Editing a minibinder against a glycosyl transferase family 28 domain protein

The target was a glycosyl transferase family 28 C-terminal domain-containing protein from Alkalilimnicola ehrlichii, and the sequence used may be just one domain of it. The site was mostly helical, with an oily stretch formed by Phe146, Leu149, Leu150, Leu153 and Phe156, charged neighbours such as Glu142 and Glu152, and a region around Met72, Leu76, Gln108, Phe109 and Phe112. Every structure and binding effect here was computed, and none was measured.

Target sequence: MIFVTVGTQLPFERLVQAVDNWAARHPGEDVFIQLGQTTYAPTHCRSVAYTPQAEWERLFQQAERVVSHAGMGTILKSLDYGKPLLMMPRLAVYREHRNDHQVATAKQFGHFGNIRVVNDEQALGEALAEPLHRFAATDTPEGKAFSTLLNELKQFVQNHS

Starting binder, 94 residues: FSEEFQKKFQKELEEEVEEIKEEYKEEVKKIKDPKSRKKLEKLIPKLTKAFKKAFVREGKKLKSPEGARRFQKKAGILFVRLMTKILEGNDFFF

This is the structural model for those sequences.
């Protein structure tokens, strides 16, 4: 199952339409879209406007791949689970966002092995064709270093909350 | 690893972390409650400093450039997660 999520506060017509067009050409693929305020009605995907957070997280965990806007919550969850993520940044020129904040976010996070930045329907299709094993992270000495870093910063945050 | 690699490794993360920090500082300015805004304005620099210190220390323990790069990627993720949780006002830590 592919989980598509665009946040709750802004429509993302360009992303949802690109996904629905792709699904039309791949009828065997199961796609579920959380539309938020998007008005385009997908015809080749299952969709809902909004899910409670617990259901959103369950869908995220169940998904083999996630497609999203370049939102911080989605990026973090994908990295936490090691989930393959295709992200399309909202663009100010298309009035998808007030500014290009998501472009800057995508630049910062586009270097992670489980993440691809996709800017159009063609790039989306190419990234969806990549084998899942190319998105995987493995447990390693750097994983142990990360665990130590994480635990120290958990304590820092707790001491300041 | 060479010292040149270690210096490049540290510099690349520090530049990324500074960019993320500035992005989140702009979001904090949009918070209407002055008490919450002032608390977060103080916390972000302290968290950034703690993050950089721990990143450099743990990165020096790694023995391969590829491992150091994977650690850098994971560490960047952690930093953004912490900044996001701070903006959301959540105490949850995954």
């Amino acid at each position: 199952m592919i989980f598509v999520t665009v946040g709750t506060q802004l429509p993302f017509e360009r992303l949802v339409q690109a996904v629905d067009n792709w699904a039309a050409r791949h009828p065997g693929e199961d796609v579920f879209i959380q539309l938020g305020q998007t008005t385009y009605a997908p015809t080749h995907c299952r969709s809902v406007a909004y899910t409670p957070q617990a259901e959103w997280e369950r869908l995220f965990q169940q998904a083999e791949r996630v497609v999203s806007h370049a939102g911080m919550g989605t990026i973090l969850k994908s990295l936490d689970y090691g989930k393959p993520l295709l992200m399309m940044p909202r663009l100010a020129v298309y009035r998808e966002h007030r500014n290009d904040h998501q472009v800057a976010t995508a630049k910062q996070f586009g270097h992670f092995g489980n993440i691809r930045v996709v800017n159009d329907e063609q790039a989306l299709g190419e990234a969806l064709a990549e084998p899942l094993h190319r998105f995987a992270a493995t447990d390693t000495p750097e994983g142990k270093a990360f665990s130590t870093l994480l635990n120290e910063l958990k304590q820092f945050v707790q001491n300041h909350s | 690893f060479s010292e040149e690699f270690q210096k490049k490794f540290q510099k690349e993360l520090e530049e990324e972390v500074e960019e993320i920090k500035e992005e989140y500082k702009e979001e904090v300015k949009k918070i209407k409650d002055p008490k919450s805004r002032k608390k977060l304005e103080k916390l972000i620099p302290k968290l950034t400093k703690a993050f950089k210190k721990a990143f450099v220390r743990e990165g020096k323990k790694l023995k391969s450039p590829e491992g150091a790069r994977r650690f850098q990627k994971k560490a960047g993720i952690l930093f953004v997660r912490l900044m996001t949780k701070i903006l959301e006002g959540n105490d949850f830590f995954f």

The binder faced the target with three helices and two loop regions. Each trial edited the parent, meaning the best design so far. Edited residues always belong to the binder, and the partners they touch belong to the target.

Trial 1 combined Phe51Trp, Ala54Glu, Lys74Arg and Phe93His. Phe51 had rested on Leu149 and Leu153, Ala54 had grazed Leu149 and Glu152, Lys74 had lain on Phe146, and Phe93 on Leu150 and Lys154. Following these edits, predicted binding was reduced, with no reliable pose. Putting a carboxylate near the target's Glu152 may have hurt, but the edits could not be judged separately.

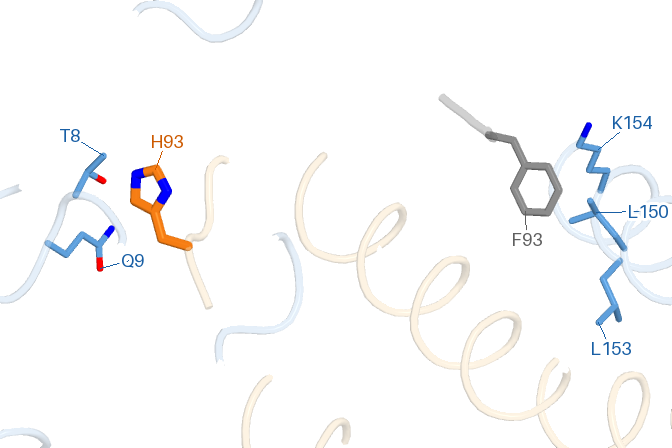
Phe93His overlaid on the parent's pose near Leu150, Leu153 and Lys154, with the old side chain gray, the new one orange and target residues blue. Each close-up shows one of several predicted models, with close polar atoms joined by dashes; the description keeps to bonds found in a majority of the models.

Trial 2 was Leu78Glu, in the third helix, where the leucine had nestled among Phe146, Leu149, Leu150 and Leu153. As a result, predicted affinity decreased, and the placement became uncertain. A glutamate there would probably have to shed its water with no positive partner to compensate.

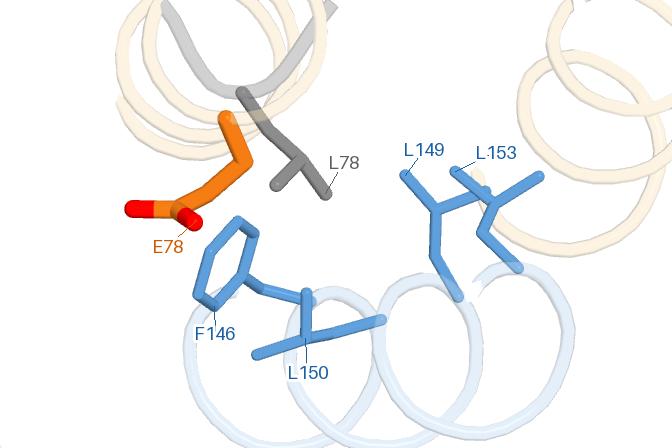
Leu78Glu beside target Phe146, Leu149, Leu150 and Leu153.

Trial 3 made Glu16Tyr, Glu23Asp, Phe55Asp and Leu82Arg. Glu16 had brushed Gln108, Glu23 had hydrogen bonded to Thr105, Phe55 had skimmed Leu149, and Leu82 had leaned on Leu153. The bottom line was poorer predicted binding, without a dependable pose. New charges beside the target's leucines were plausible culprits, though neither was isolated.

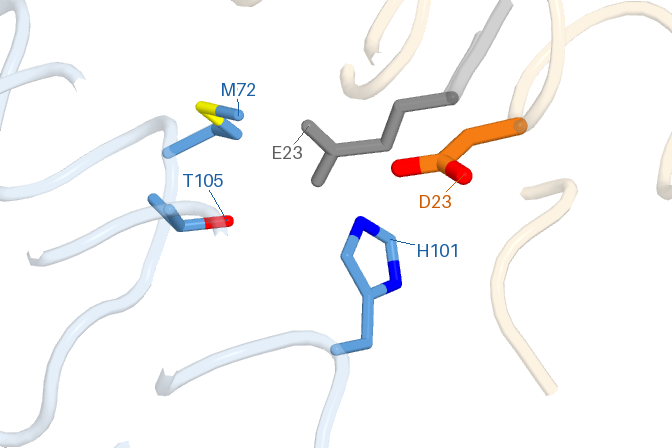
Glu23Asp overlaid on the parent's pose near target Met72, His101 and Thr105.

Trial 4 tried Leu82Lys alone, replacing the third-helix leucine that touched Leu153. The computed verdict was an impaired binder whose position was unclear. Lysine, like the preceding arginine, ends in a charge, which likely suited this greasy surface poorly.

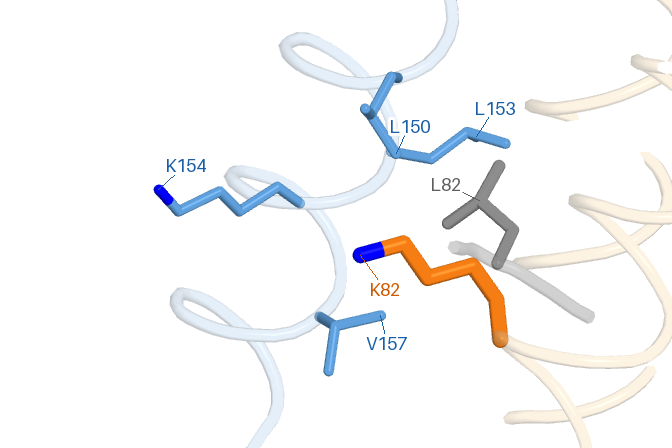
Leu82Lys near target Leu150, Leu153, Lys154 and Val157.

Trial 5 brought Tyr24Ile, Phe71Val, Lys73Asn and Ile77Phe. Tyr24 had touched Met72, and Phe71 had covered Glu142, Ala145, Phe146 and Leu149. Lys73 had met His111 and Phe112, while Ile77 had met Leu79 and Phe112. Bearing these substitutions, the binder was predicted to bind less strongly and had no trustworthy pose. Valine would cover much less surface than a phenyl ring, one possible cause among several.

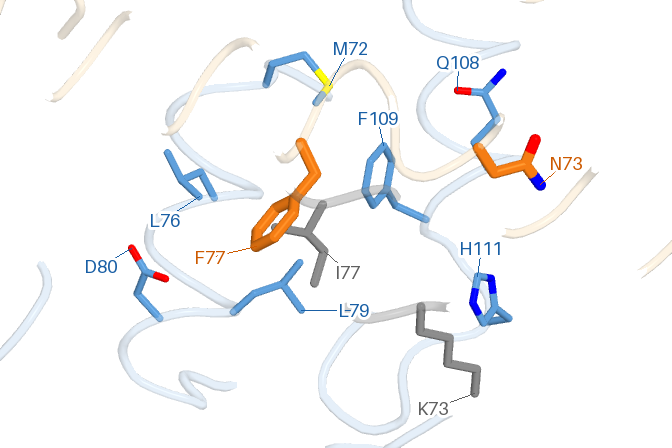
Ile77Phe and Lys73Asn near target Leu76, Leu79, Gln108, Phe109 and His111.

Trial 6 joined Phe71Val to Lys74Trp, Phe93Asp and Phe94Arg. Phe71 and Lys74 had shared Phe146, while in the tail Phe93 had rested on Leu150 and Lys154, and Phe94 had only grazed Lys77, Asp80 and Lys154. Following the edits, modelled binding was reduced and no convincing complex emerged. Removing aromatic rings from both helix and tail may have cost too much nonpolar contact.

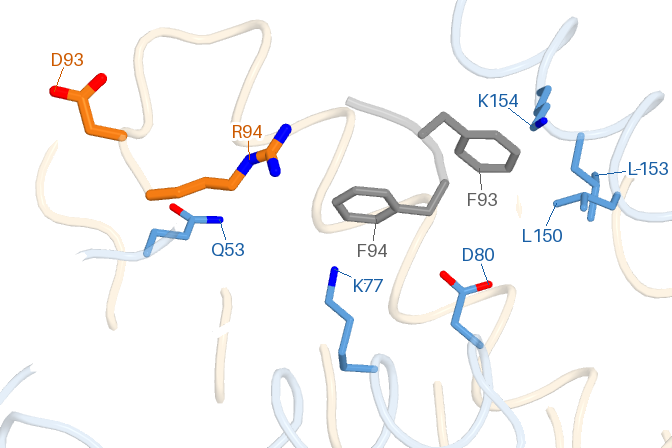
Phe94Arg and Phe93Asp overlaid on the parent's pose near target Lys77, Asp80, Leu150 and Lys154.

Trial 7 was Glu23Phe, at the first-helix residue that hydrogen bonded to Thr105. As a result, expected affinity fell, and the pose was in doubt. Phenylalanine cannot make that bond, and the earlier aspartate may have been too short, so this parent perhaps relied on glutamate's reach and polarity.

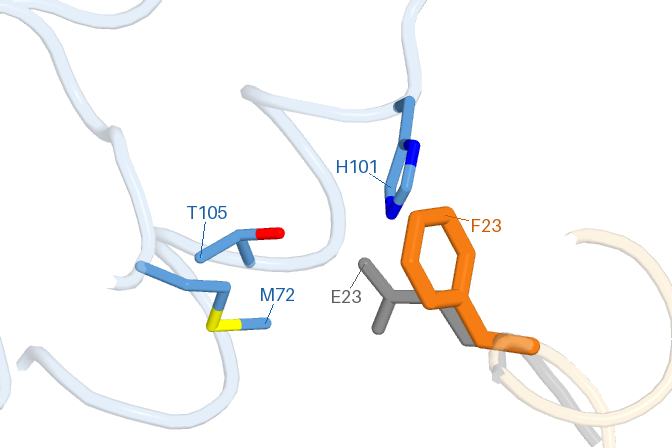
Glu23Phe overlaid on the parent's pose near target Met72, His101 and Thr105.

Trial 8 introduced Ile77Arg in the third helix, where isoleucine had sat against Leu79 and Phe112. It came down to poorer predicted binding, with no settled placement. A long, charged side chain was presumably a bad match for those hydrophobic partners.

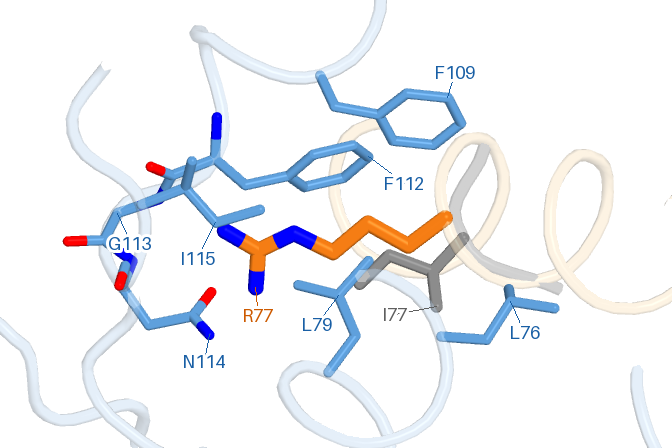
Ile77Arg overlaid on the parent's pose near target Leu76, Leu79, Phe109 and Phe112.

Trial 9 tested Phe71Asn, replacing the ring that spanned Glu142, Ala145, Phe146 and Leu149. The predicted verdict was an impaired binder that could not be placed reliably. Asparagine is smaller and polar, and, like valine, probably left much of that patch uncovered.

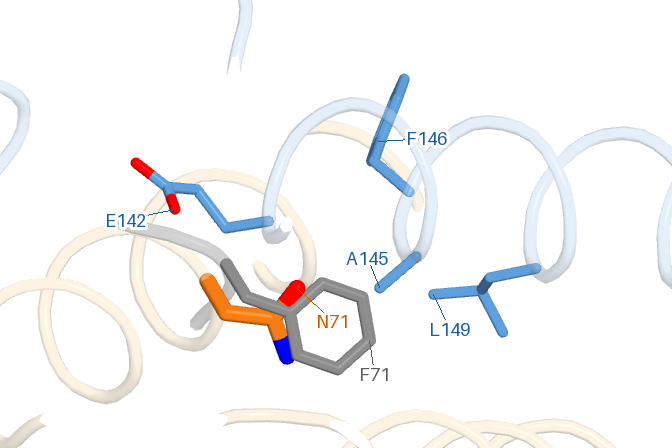
Phe71Asn overlaid on the parent's pose near target Glu142, Ala145, Phe146 and Leu149.

Trial 10 made Arg57Tyr, Lys73Tyr, Val80Ile and Phe94Ser. Arg57 had formed a salt bridge with Glu152, Lys73 had touched His111 and Phe112, Val80 had fitted against Met72, Leu76 and Phe109, and Phe94 had made only glancing contacts. With these substitutions, the binder was expected to bind less strongly, and its pose was unresolved. Tyrosine could not keep the salt bridge, though that may have been only part of the loss.

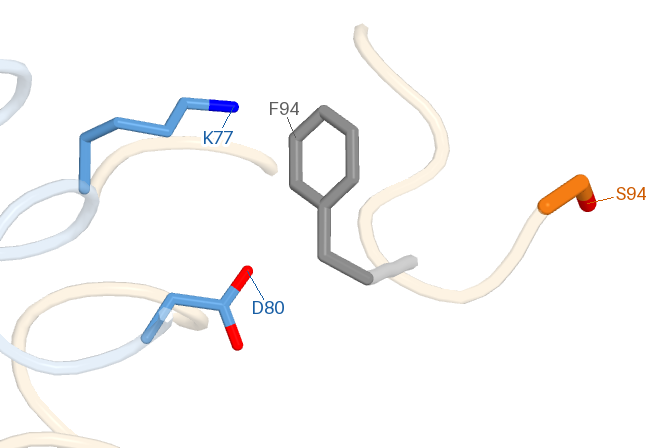
Phe94Ser overlaid on the parent's pose near target Lys77 and Asp80.

Trial 11 was Gln72Phe, at a third-helix position with no lasting target contact. Following this edit, predicted binding was reduced, with no credible pose. The contacts did not explain the result.

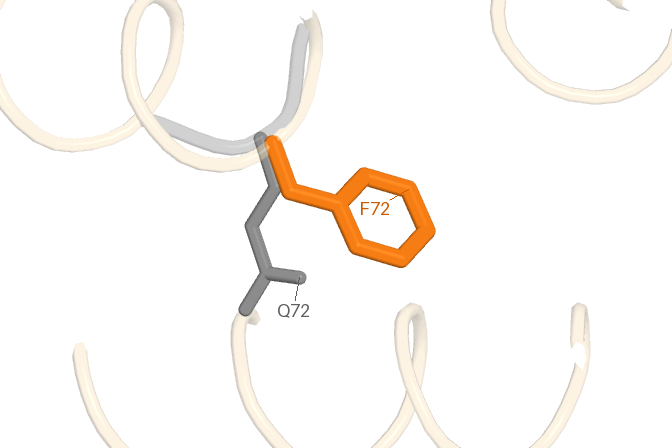
Gln72Phe overlaid on the parent's pose, with no target residue close enough to draw.

Trial 12 combined Glu58Leu, Leu62Gln, Lys73Thr and Val80Leu. Glu58 had lain on Thr148, the loop residue Leu62 on Pro141 and Glu142, Lys73 on His111 and Phe112, and Val80 on Met72, Leu76 and Phe109. As a result, computed affinity decreased and the arrangement was uncertain. Lost nonpolar contact at 62 or crowding at 80 could have contributed.

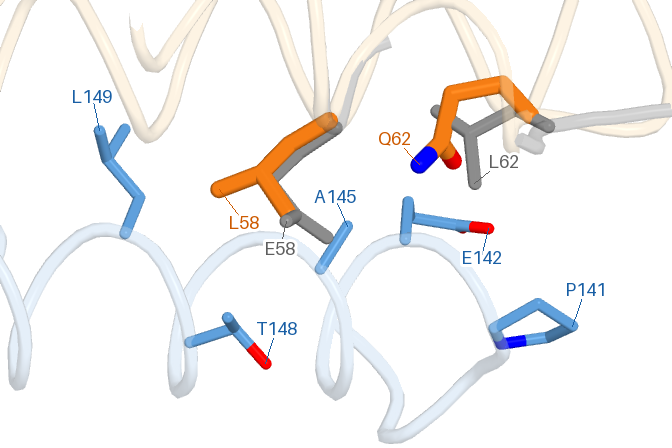
Glu58Leu and Leu62Gln overlaid on the parent's pose near target Pro141, Glu142, Ala145 and Thr148.

Trial 13 made Glu16Lys, Phe71Leu, Ile77Phe and Leu78Lys. Glu16 had brushed Gln108, Ile77 had met Leu79 and Phe112, and Phe71 and Leu78 had both pressed on Phe146 and Leu149. The upshot was poorer predicted binding, without a firm pose. Together with Leu78Glu, this hinted that position 78 disliked either charge, although the other edits clouded the comparison.

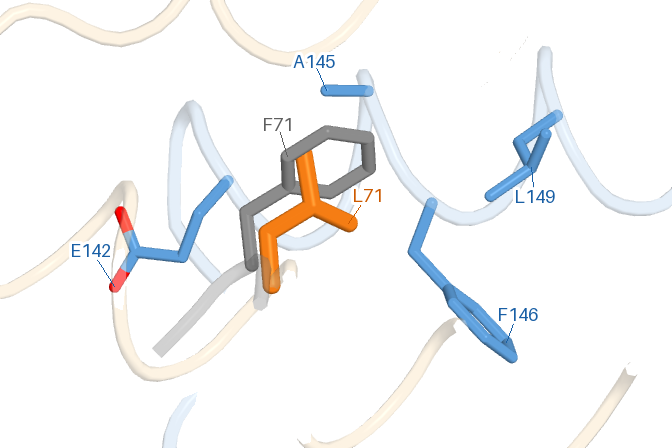
Phe71Leu overlaid on the parent's pose near target Glu142, Ala145, Phe146 and Leu149.

Trial 14 applied Lys74Arg alone to the starting design, whose third-helix lysine had touched Phe146. The predicted verdict was a greatly improved binder, and it became the parent. Arg74 hydrogen bonded to the backbone of Gln108 and packed against Gln108, Phe109, Phe112 and Phe146. The binder's Arg70 also gained His111, and its Ile77 gained Met72 and Phe109. Arginine's flat guanidinium can lie against aromatic rings while donating hydrogen bonds, which likely suited this spot better than lysine's amine. The same edit had appeared in trial 1, where its companions apparently masked the benefit.

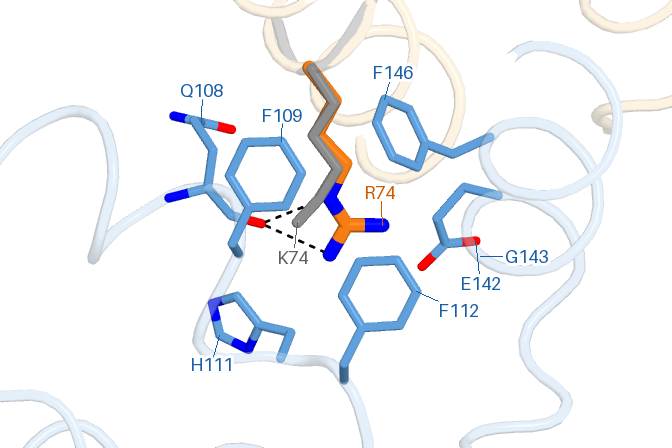
Lys74Arg, with the old binder overlaid on the new pose, near target Gln108, Phe109, Phe112 and Phe146.

Trial 15 put Lys46Tyr, Glu58Phe, Phe71Met and Arg74Gly into the new parent. Lys46 had touched Phe156, Glu58 had touched Ala145 and Thr148, Phe71 had covered Ala145, Phe146 and Leu149, and Arg74 had made the contacts just described. Bearing these substitutions, the binder was predicted to bind far less strongly and had no reliable pose, so the parent stayed. Glycine removes the whole arginine side chain and tends to destabilize helices, making it a likely contributor, but the ring at 71 was lost too.

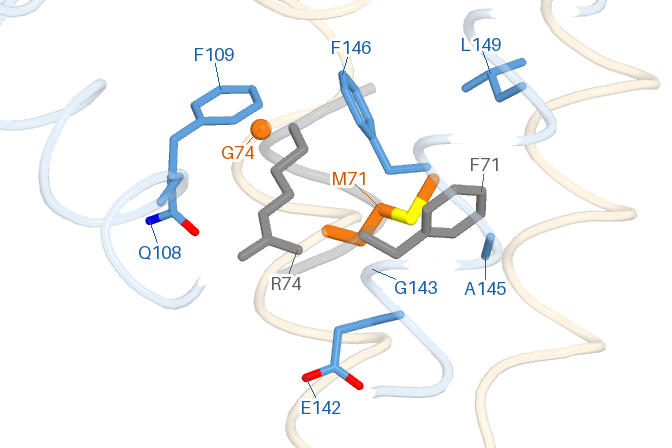
Arg74Gly and Phe71Met overlaid on the parent's pose near target Gln108, Phe109, Phe146 and Leu149.

Trial 16 added Ala54Val, Lys60Ser, Gly67Ser and Arg81Tyr to the Arg74 parent. Ala54 had grazed Leu149 and Glu152, Lys60 had made no steady contact, Gly67 had skimmed Glu142, and Arg81 had rested on Met72. Following these edits, predicted binding was enhanced, and all four were kept. Val54 now packed on Leu149 and Glu152, Ser67 hydrogen bonded to Glu142, and Tyr81 lay across Met72, Gly73 and Leu76, while Ser60 stayed off the target. The binder's Phe94 gained a backbone hydrogen bond to Lys77 and contact with Lys154, although its Glu58 came close to the like-charged Glu152. Fuller packing and the added bonds probably helped, but no single edit could be credited.

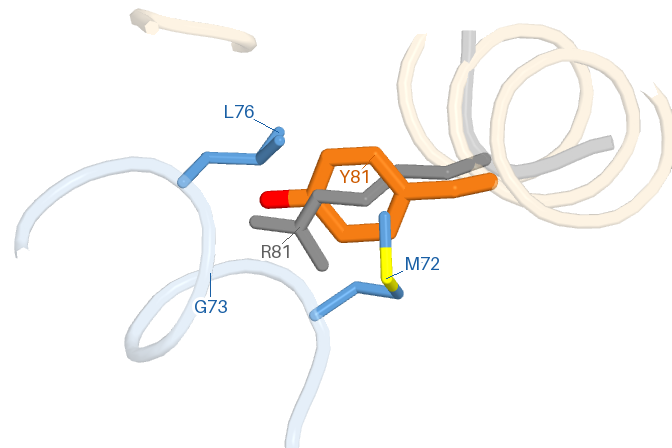
Arg81Tyr beside target Met72, Gly73 and Leu76.

That variant was the best overall, carrying Ala54Val, Lys60Ser, Gly67Ser, Lys74Arg and Arg81Tyr. It was predicted to bind far better than the start, with a confidently modelled interface.

Final binder: FSEEFQKKFQKELEEEVEEIKEEYKEEVKKIKDPKSRKKLEKLIPKLTKAFKKVFVREGSKLKSPESARRFQKRAGILFVYLMTKILEGNDFFF

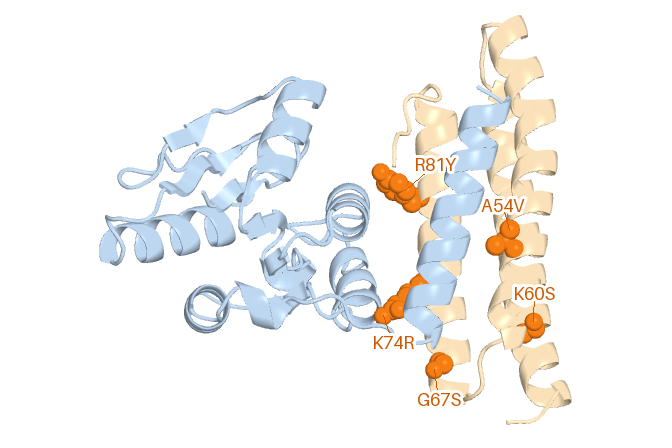
The final complex, with the target pale blue, the binder pale orange and side chains that differ from the start as orange spheres.

The predictions favored a hydrophobic face on the target's stretch from Phe146 to Phe156, with Phe71, Leu78 and Leu82 supported by single edits, and Leu47, Phe51 and Val54 completing the modelled surface. They most clearly favored arginine at binder position 74, reaching the target's Gln108 backbone among aromatic rings, with nonpolar Ile77 nearby. Less certain preferences were Tyr81 over the target's Met72 and Leu76, Ser67 for its Glu142, and Arg57 for its Glu152. The things to avoid, on these predictions, were charges at binder positions 77, 78 and 82, a small polar residue at 71, and stripping the side chain from 74.